Client: One aspartate stands out in a loop of my target, a DUF1652 domain-containing protein from an unclassified Pseudomonas. The starting nanobody meets it with both a salt bridge and a backbone hydrogen bond.

Target sequence: MFLSALELRNIIESSFLPKRCQCTLSPELSMTVKVYADSQTDNLDLFVTGIDASGLNGCREINELVAQLRTRQHQPHPMDFQPQPRMSKAL

Starting nanobody: QVQLQESGGGLVQPGGSLRLSCAASGFTFSKKAMRWYRQAPGEEREFVAFISDDGDLINYADSVKGRFTISRDNGKNTLYLQMNSLKPEDTAVYFCVAPLSYFSRSWGQGTQVTVSS

Predicted complex (target, then binder):
Amino acid sequence: MFLSALELRNIIESSFLPKRCQCTLSPELSMTVKVYADSQTDNLDLFVTGIDASGLNGCREINELVAQLRTRQHQPHPMDFQPQPRMSKAL
Amino acid sequence: QVQLQESGGGLVQPGGSLRLSCAASGFTFSKKAMRWYRQAPGEEREFVAFISDDGDLINYADSVKGRFTISRDNGKNTLYLQMNSLKPEDTAVYFCVAPLSYFSRSWGQGTQVTVSS
């Protein structure tokens, strides 16, 4: 089963409803997932980069990934909280 | 333990060619997509090329399309990068990259490629 990048992103993002989720996919099939704590802030429940999407060829692999992301959402891994570049506001 | 060892780098004149190799061990190479990245001094690491586990899907960075060819030999657990028509801007350390899980990757030590008159 082949999925388009759009279909894959929609499935991942829908898996975290009702929380807002942003999923992006790079040309080298690296995926980033952000899950926001609520709709009114930019606080994150989950922020994972560098996910290997090259093997996401069917429902089984996608379900495995979603299950592992949900585990990390509820039991954050220390690497999920690595220092991030500071975001500067231009005001 | 996963090991990735690049080789084949060196000094070459503009317009020249090099073939990089990456010997892989410690994981099932034939079931993993592989990537080449490069890093010039003072720059961030840059995607170069991608090849799927069976070789049916291949992607390149725009800067190398038509000049570089990624390939693999699953019988020898080896990844290759043929680099033709080399330019000074291709000067960098080239890294072989393997995905170990959805959330982790292994990087080789890198091999230096220098394109200079």

Consultant: Counting sequentially along each chain, without antibody numbering, that is target Asp52. Binder Arg35 supplies the salt bridge and binder Tyr102 the backbone bond, while Tyr102 and Phe103 of CDR3 also lie against a target helix. All structures here are modelled, so every effect on binding is a prediction rather than a measurement.

Client: The mutations are all in the nanobody. My opening claim is that Ala33Ser + Phe50Gln binds better than the start. Agree or disagree?

Consultant: Disagree; it is predicted to bind far worse, with no reliable pose. Ala33 in CDR1 only grazes target Ser54, whereas Phe50 in CDR2 rests on target Leu29 and Ser54. Trading that ring for a polar amide may be costly, but the two mutations cannot be separated. The start remains the running best.

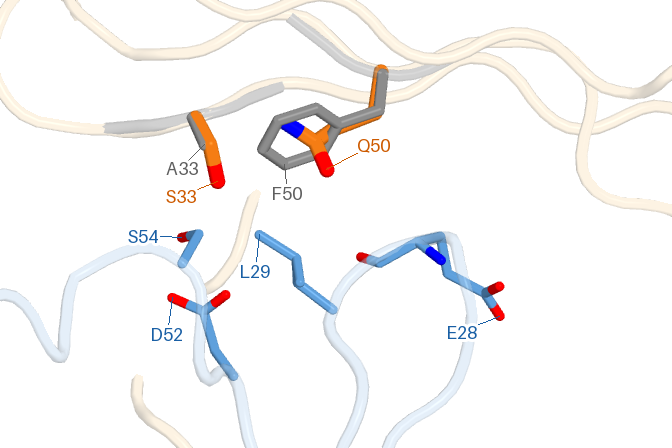
Ala33Ser + Phe50Gln overlaid on the earlier pose, with old side chains gray, new ones orange and target Glu28, Leu29, Asp52 and Ser54 blue. Only one of the repeated predictions is pictured each time, with dashes for its possible hydrogen bonds; the text follows the consensus of the predictions, so the two can differ.

Client: Does Arg35His + Phe103Tyr weaken the interaction?

Consultant: Yes, the predicted interaction is much weaker, and the binder finds no dependable position. Besides pairing with target Asp52, Arg35 in CDR1 hydrogen-bonds to the backbone of target Glu28 and Leu29. Phe103 sits among target Val48, Ile51, Leu65, Gln68, Leu69 and Arg72. Histidine is shorter than arginine and mostly neutral, and tyrosine brings a hydroxyl to a largely greasy pocket. Either could be responsible.

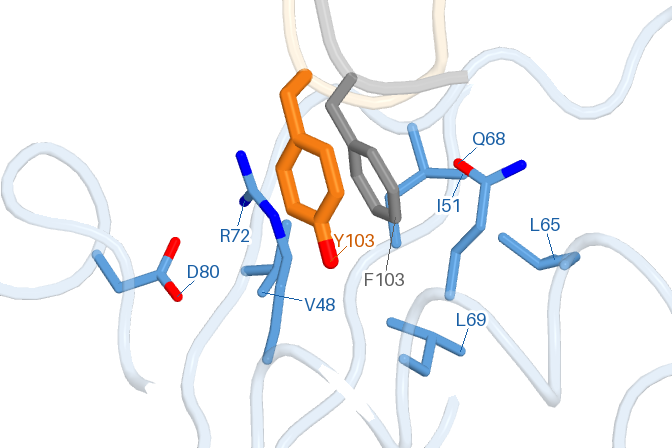
Phe103Tyr overlaid on the earlier pose, among target Val48, Ile51, Leu65 and Leu69.

Client: Assess whether Tyr102Phe damages binding.

Consultant: It doesn't; modelled binding is about level, so the start stays. Removing the hydroxyl costs hydrogen bonds to target Glu64 and the Glu61 backbone. The ring still contacts target Leu56, Glu64, Leu65 and Gln68, and the backbone bond to Asp52 survives. Elsewhere, framework residues Arg45 and Trp107 pick up contacts with target Pro85. The hydroxyl appears dispensable.

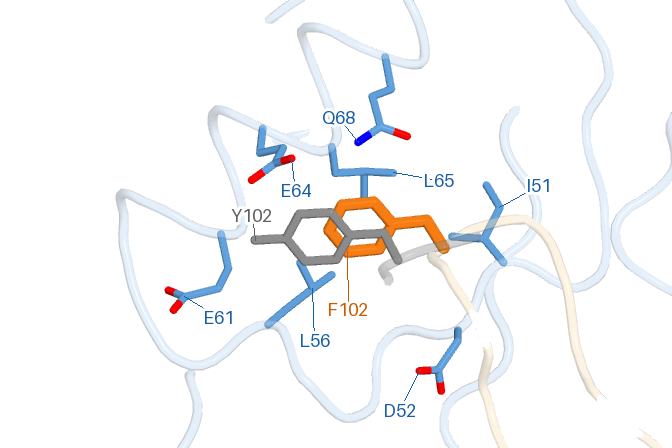
Tyr102Phe beside target Leu56, Glu61, Glu64, Leu65 and Gln68.

Client: If we make Asn59Phe + Ser101Asn, do we lose affinity?

Consultant: No, we are predicted to gain it, and this becomes the running best. In CDR2, Asn59 hardly reaches target Pro27, but Phe59 packs against it, a pairing that suits aromatic rings. Position 101 in CDR3 only brushes target Asp52, before and after. Binder Arg45 also settles against target Pro85, and binder Arg105 gains a hydrogen bond to the target Gly50 backbone. The new ring is a plausible cause, though neither mutation is tested alone.

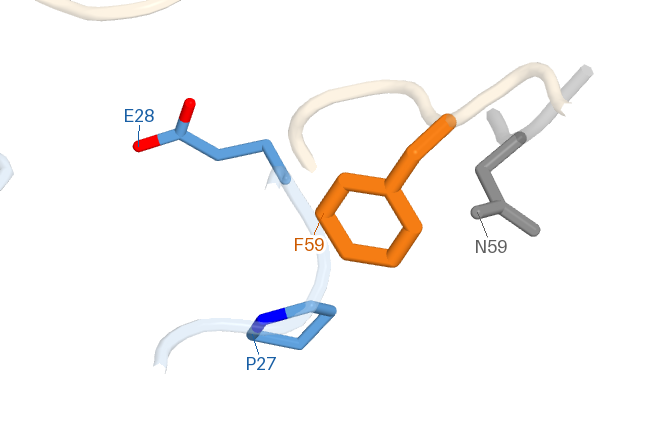
Asn59Phe next to target Pro27 and Glu28.

Client: Does binding get worse or better with Phe103Gly?

Consultant: Far worse, most likely, and no credible pose emerges. Glycine has no side chain to put between target Val48, Ile51, Leu65 and Leu69. As this is a lone mutation, it suggests that burying the Phe103 ring is central to the interface.

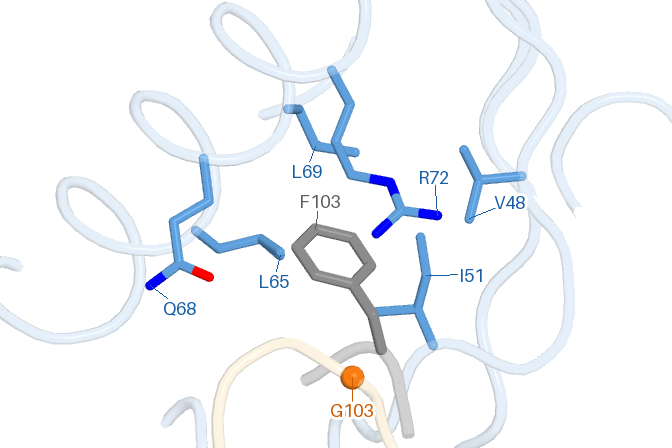
Phe103Gly overlaid on the earlier pose, with target Val48, Ile51, Leu65 and Leu69.

Client: Pro99Ile + Tyr102Trp binds better than the running best. Agree or disagree?

Consultant: Disagree; predicted binding is much poorer, and the placement is uncertain. Pro99 lies against target Asp52 and probably stiffens CDR3, while Tyr102 fits beside target Leu56 and Leu65. Isoleucine could loosen the loop, or tryptophan's larger ring could crowd the helix. This round cannot tell which.

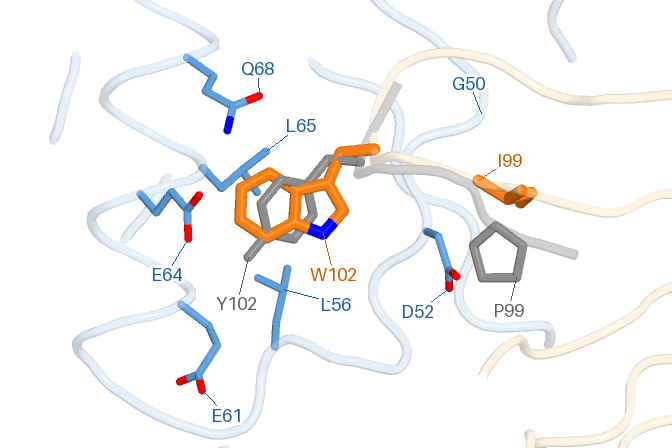
Pro99Ile + Tyr102Trp near target Asp52, Leu56, Glu64 and Leu65.

Client: With Phe59 and Asn101 now in place, does Tyr102Phe weaken the interaction?

Consultant: No, the modelled interaction tightens, and the mutation joins the running best. Again the hydrogen bonds to target Glu61 and Glu64 go, while the ring's packing and the backbone bond to Asp52 remain. The contacts don't explain why it helps now and was neutral earlier. Both rounds suggest that the ring matters more than its hydroxyl.

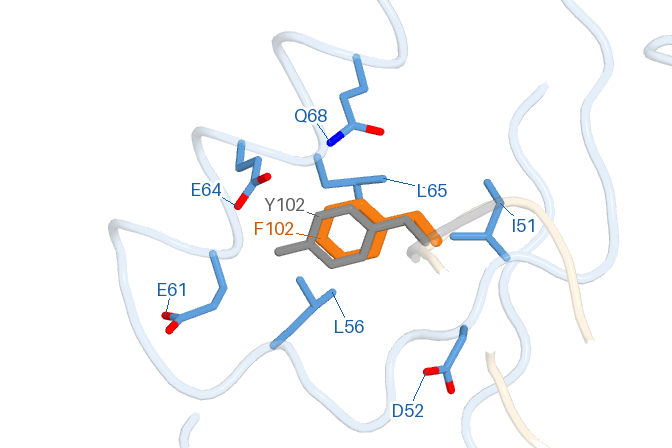
Tyr102Phe with target Asp52, Leu56, Glu61, Glu64 and Leu65.

Client: Assess whether Phe50Thr damages binding.

Consultant: It does; predicted binding suffers badly. In the running best, Phe50 covers parts of target Glu28 and Ser54. Threonine scarcely reaches Glu28, and the pose moves, bringing binder Phe102 against target Ile51. A small branched side chain apparently cannot replace the broad ring, which is consistent with the earlier variant carrying Gln50.

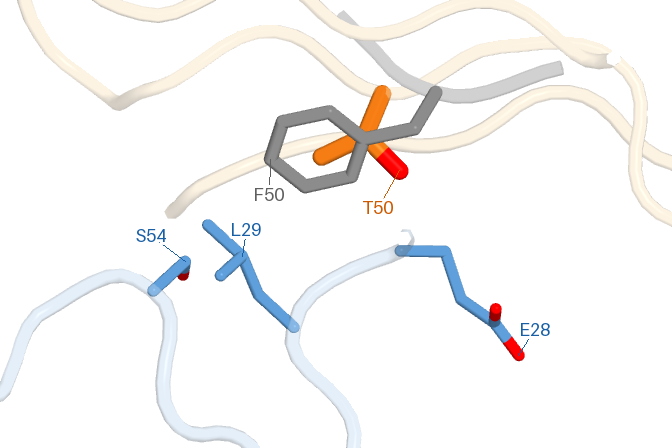
Phe50Thr facing target Glu28, Leu29 and Ser54.

Client: If we make Arg105Lys, do we lose affinity?

Consultant: No, predicted affinity is roughly kept, and the running best retains arginine. Arg105 in CDR3 hydrogen-bonds to target Ser30 and the Gly50 backbone. Lysine keeps only the Gly50 bond, and in a shifted pose binder Phe50 meets target Leu29. A long, positively charged donor seems sufficient here, even without the Ser30 bond.

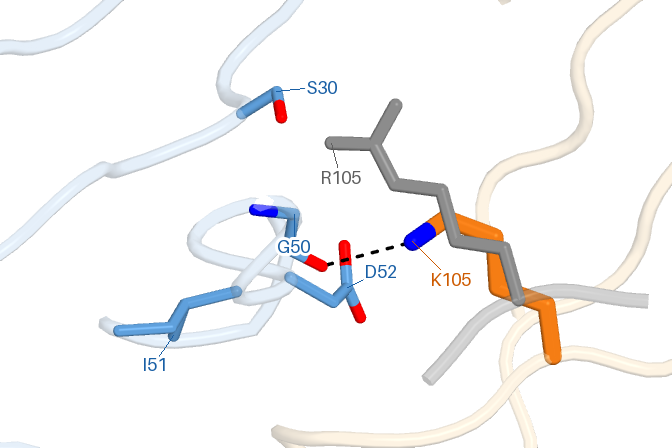
Arg105Lys near target Ser30, Gly50, Ile51 and Asp52.

Client: Is binding worse or better with Phe103Leu?

Consultant: Much worse, by prediction. Leucine still touches target Ile51, Gln68, Leu69 and Arg72, but loses Val48 and Leu65, and the binder repositions. Being hydrophobic is apparently not enough: the pocket seems to need the length and flat shape of a phenyl ring.

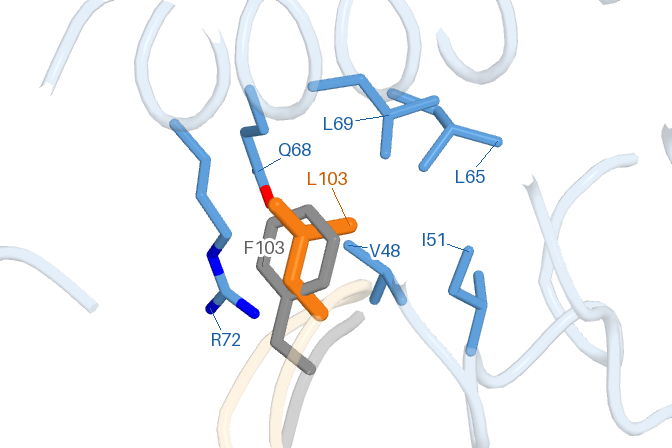
Phe103Leu among target Val48, Ile51, Leu65, Gln68, Leu69 and Arg72.

Client: I claim that Phe102Arg + Arg105Asn outdoes the running best. Agree or disagree?

Consultant: Disagree; it is expected to bind far worse, and the modelled complex is unreliable. Arginine at 102 puts a charge where a ring meets target Leu56 and Leu65, and the nearby glutamates do not appear to compensate. Asparagine at 105 is neutral and may be too short for the bond to target Gly50. The loss could come from either or both.

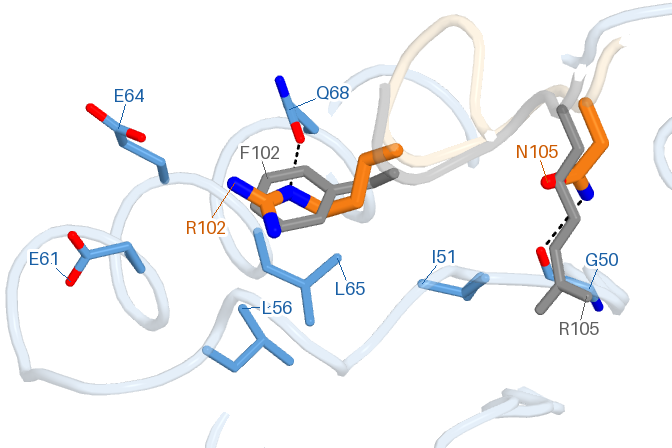
Phe102Arg + Arg105Asn with target Gly50, Leu56, Glu61, Glu64 and Leu65.

Client: Does Phe102Leu + Arg105Ile weaken the interaction?

Consultant: Yes, it weakens sharply in the prediction, leaving no trustworthy pose. Leucine offers less surface than Phe102 to target Leu56, Glu64, Leu65 and Gln68. Isoleucine's side chain cannot form the hydrogen bonds that Arg105 makes to target Ser30 and Gly50. Again, their separate effects are unknown.

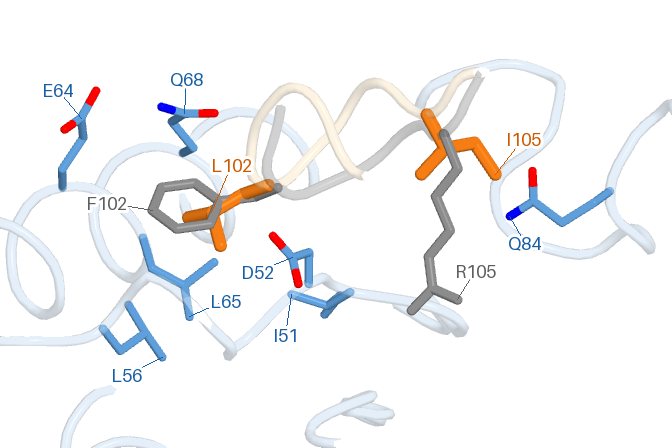
Phe102Leu + Arg105Ile overlaid on the earlier pose, near target Ile51, Asp52, Leu56 and Leu65.

Client: Assess whether Arg105His damages binding.

Consultant: It does; modelled binding drops steeply. Histidine loses the bonds to both target Ser30 and Gly50, and leans on target Phe81 as the pose changes. Since lysine is tolerated, the likely requirement is reach and positive charge, enough to hold the Gly50 backbone.

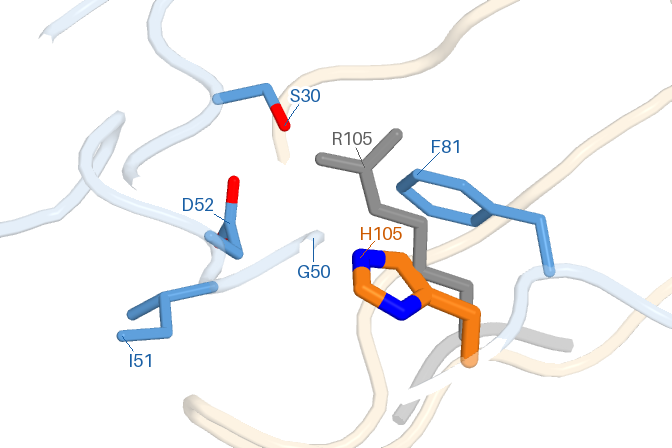
Arg105His with target Ser30, Gly50 and Phe81.

Client: If we make Leu57Tyr, do we lose affinity?

Consultant: No, predicted affinity rises, making this the running best. Leu57 in CDR2 only skims target Leu29, whereas tyrosine hydrogen-bonds to the target Pro27 backbone. The pose adjusts, adding contacts from binder Phe50 to target Leu29 and from binder Phe59 to target Glu28. A longer side chain with a polar tip seems to seat CDR2 more snugly against this loop.

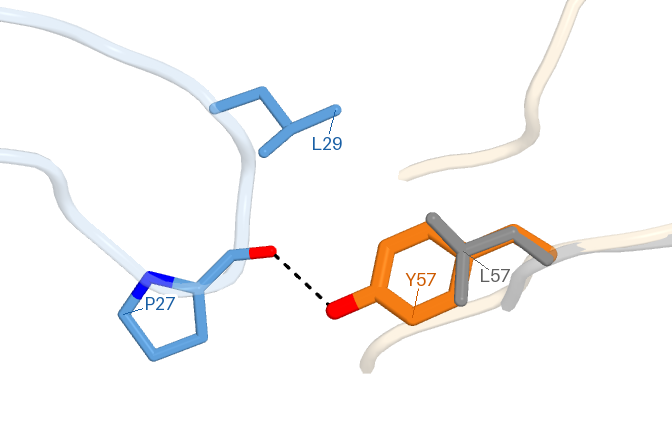
Leu57Tyr beside target Pro27 and Leu29.

Client: Can you tell me whether Arg35Tyr makes binding worse or better?

Consultant: Far worse, most likely, with no convincing pose. In the running best, Arg35 forms salt bridges with target Glu28 and Asp52 and hydrogen-bonds to the backbone of Glu28 and Leu29. Tyrosine has no positive charge and only one donor group, so it probably cannot tie those acidic loops together. The earlier variant carrying His35 fits that reading.

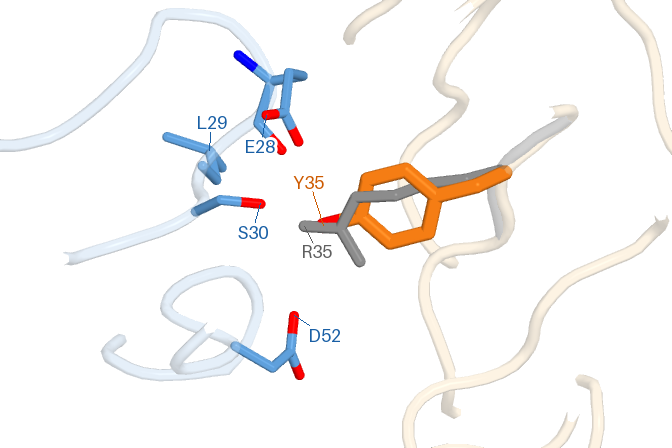
Arg35Tyr overlaid on the earlier pose, near target Glu28, Leu29, Ser30 and Asp52.

Client: Phe59Leu + Phe103Arg is a better binder than the running best. Agree or disagree?

Consultant: Disagree; its predicted binding is far weaker and its pose doubtful. Leucine replaces the ring lying on target Pro27 and Glu28. Arginine brings a charge to a mostly nonpolar pocket, with target Arg72 alongside. The other results at 103 make that mutation suspect, though Leu59 may contribute.

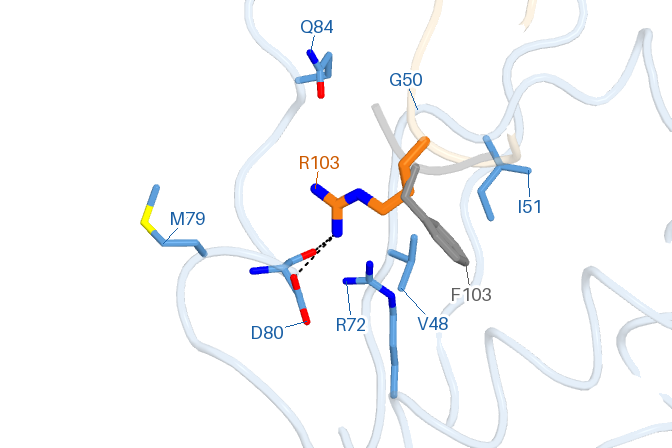
Phe103Arg near target Val48, Ile51, Arg72 and Asp80.

Client: Does Phe102His weaken the interaction?

Consultant: Yes, greatly, according to the prediction. Histidine keeps the backbone bond to target Asp52, adds another hydrogen bond to that residue's backbone, and still touches Leu56 and Leu65. However, it loses the packing against target Glu64 and Gln68. Since both phenylalanine and tyrosine serve here, a six-membered ring covering the helix seems worth more than an extra hydrogen bond.

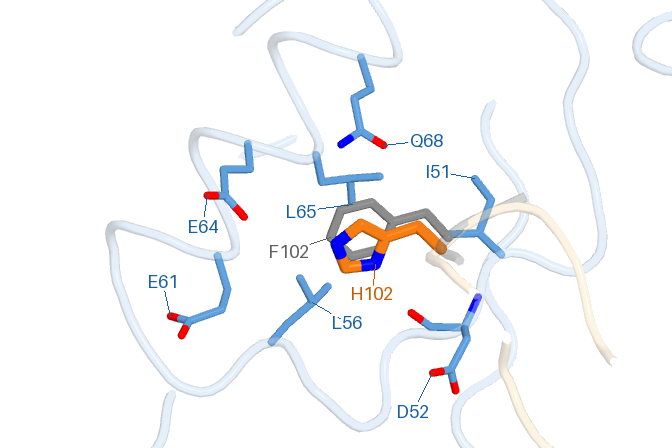
Phe102His with target Asp52, Leu56, Glu64, Leu65 and Gln68.

Client: Which design is best overall?

Consultant: The one carrying Leu57Tyr + Asn59Phe + Ser101Asn + Tyr102Phe. It is predicted to bind far better than the start, with a confidently modelled interface.

Final nanobody: QVQLQESGGGLVQPGGSLRLSCAASGFTFSKKAMRWYRQAPGEEREFVAFISDDGDYIFYADSVKGRFTISRDNGKNTLYLQMNSLKPEDTAVYFCVAPLNFFSRSWGQGTQVTVSS

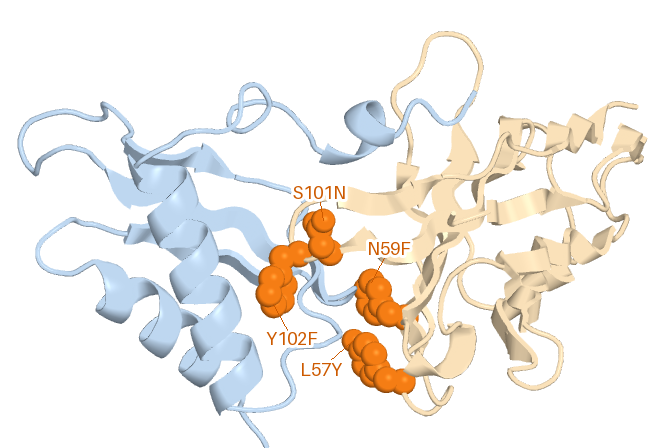
The whole final complex, with the target pale blue, the binder pale orange and side chains that differ from the start as orange spheres.

Client: So what does this target want from a binder?

Consultant: The predictions favor two phenyl rings in CDR3. Phe103 fills the pocket formed by target Val48, Ile51, Leu65 and Leu69. Phe102 covers target Leu56 and the helix from Glu64 to Gln68 while its backbone holds Asp52, and tyrosine is a workable alternative there.

They also favor Arg35 between target Glu28 and Asp52, and arginine or lysine at binder position 105 to reach the target Gly50 backbone. In CDR2 they favor aromatics along target Pro27 to Leu29: Phe50, Tyr57 and probably Phe59, whose benefit is never separated from that of Asn101.

They argue against shrinking the side chain at binder position 50 or 103, putting histidine at 102 or 105, and giving up the charge at 35. Tryptophan, leucine or arginine at 102, and tyrosine or arginine at 103, also look risky, though those appear only in paired mutations.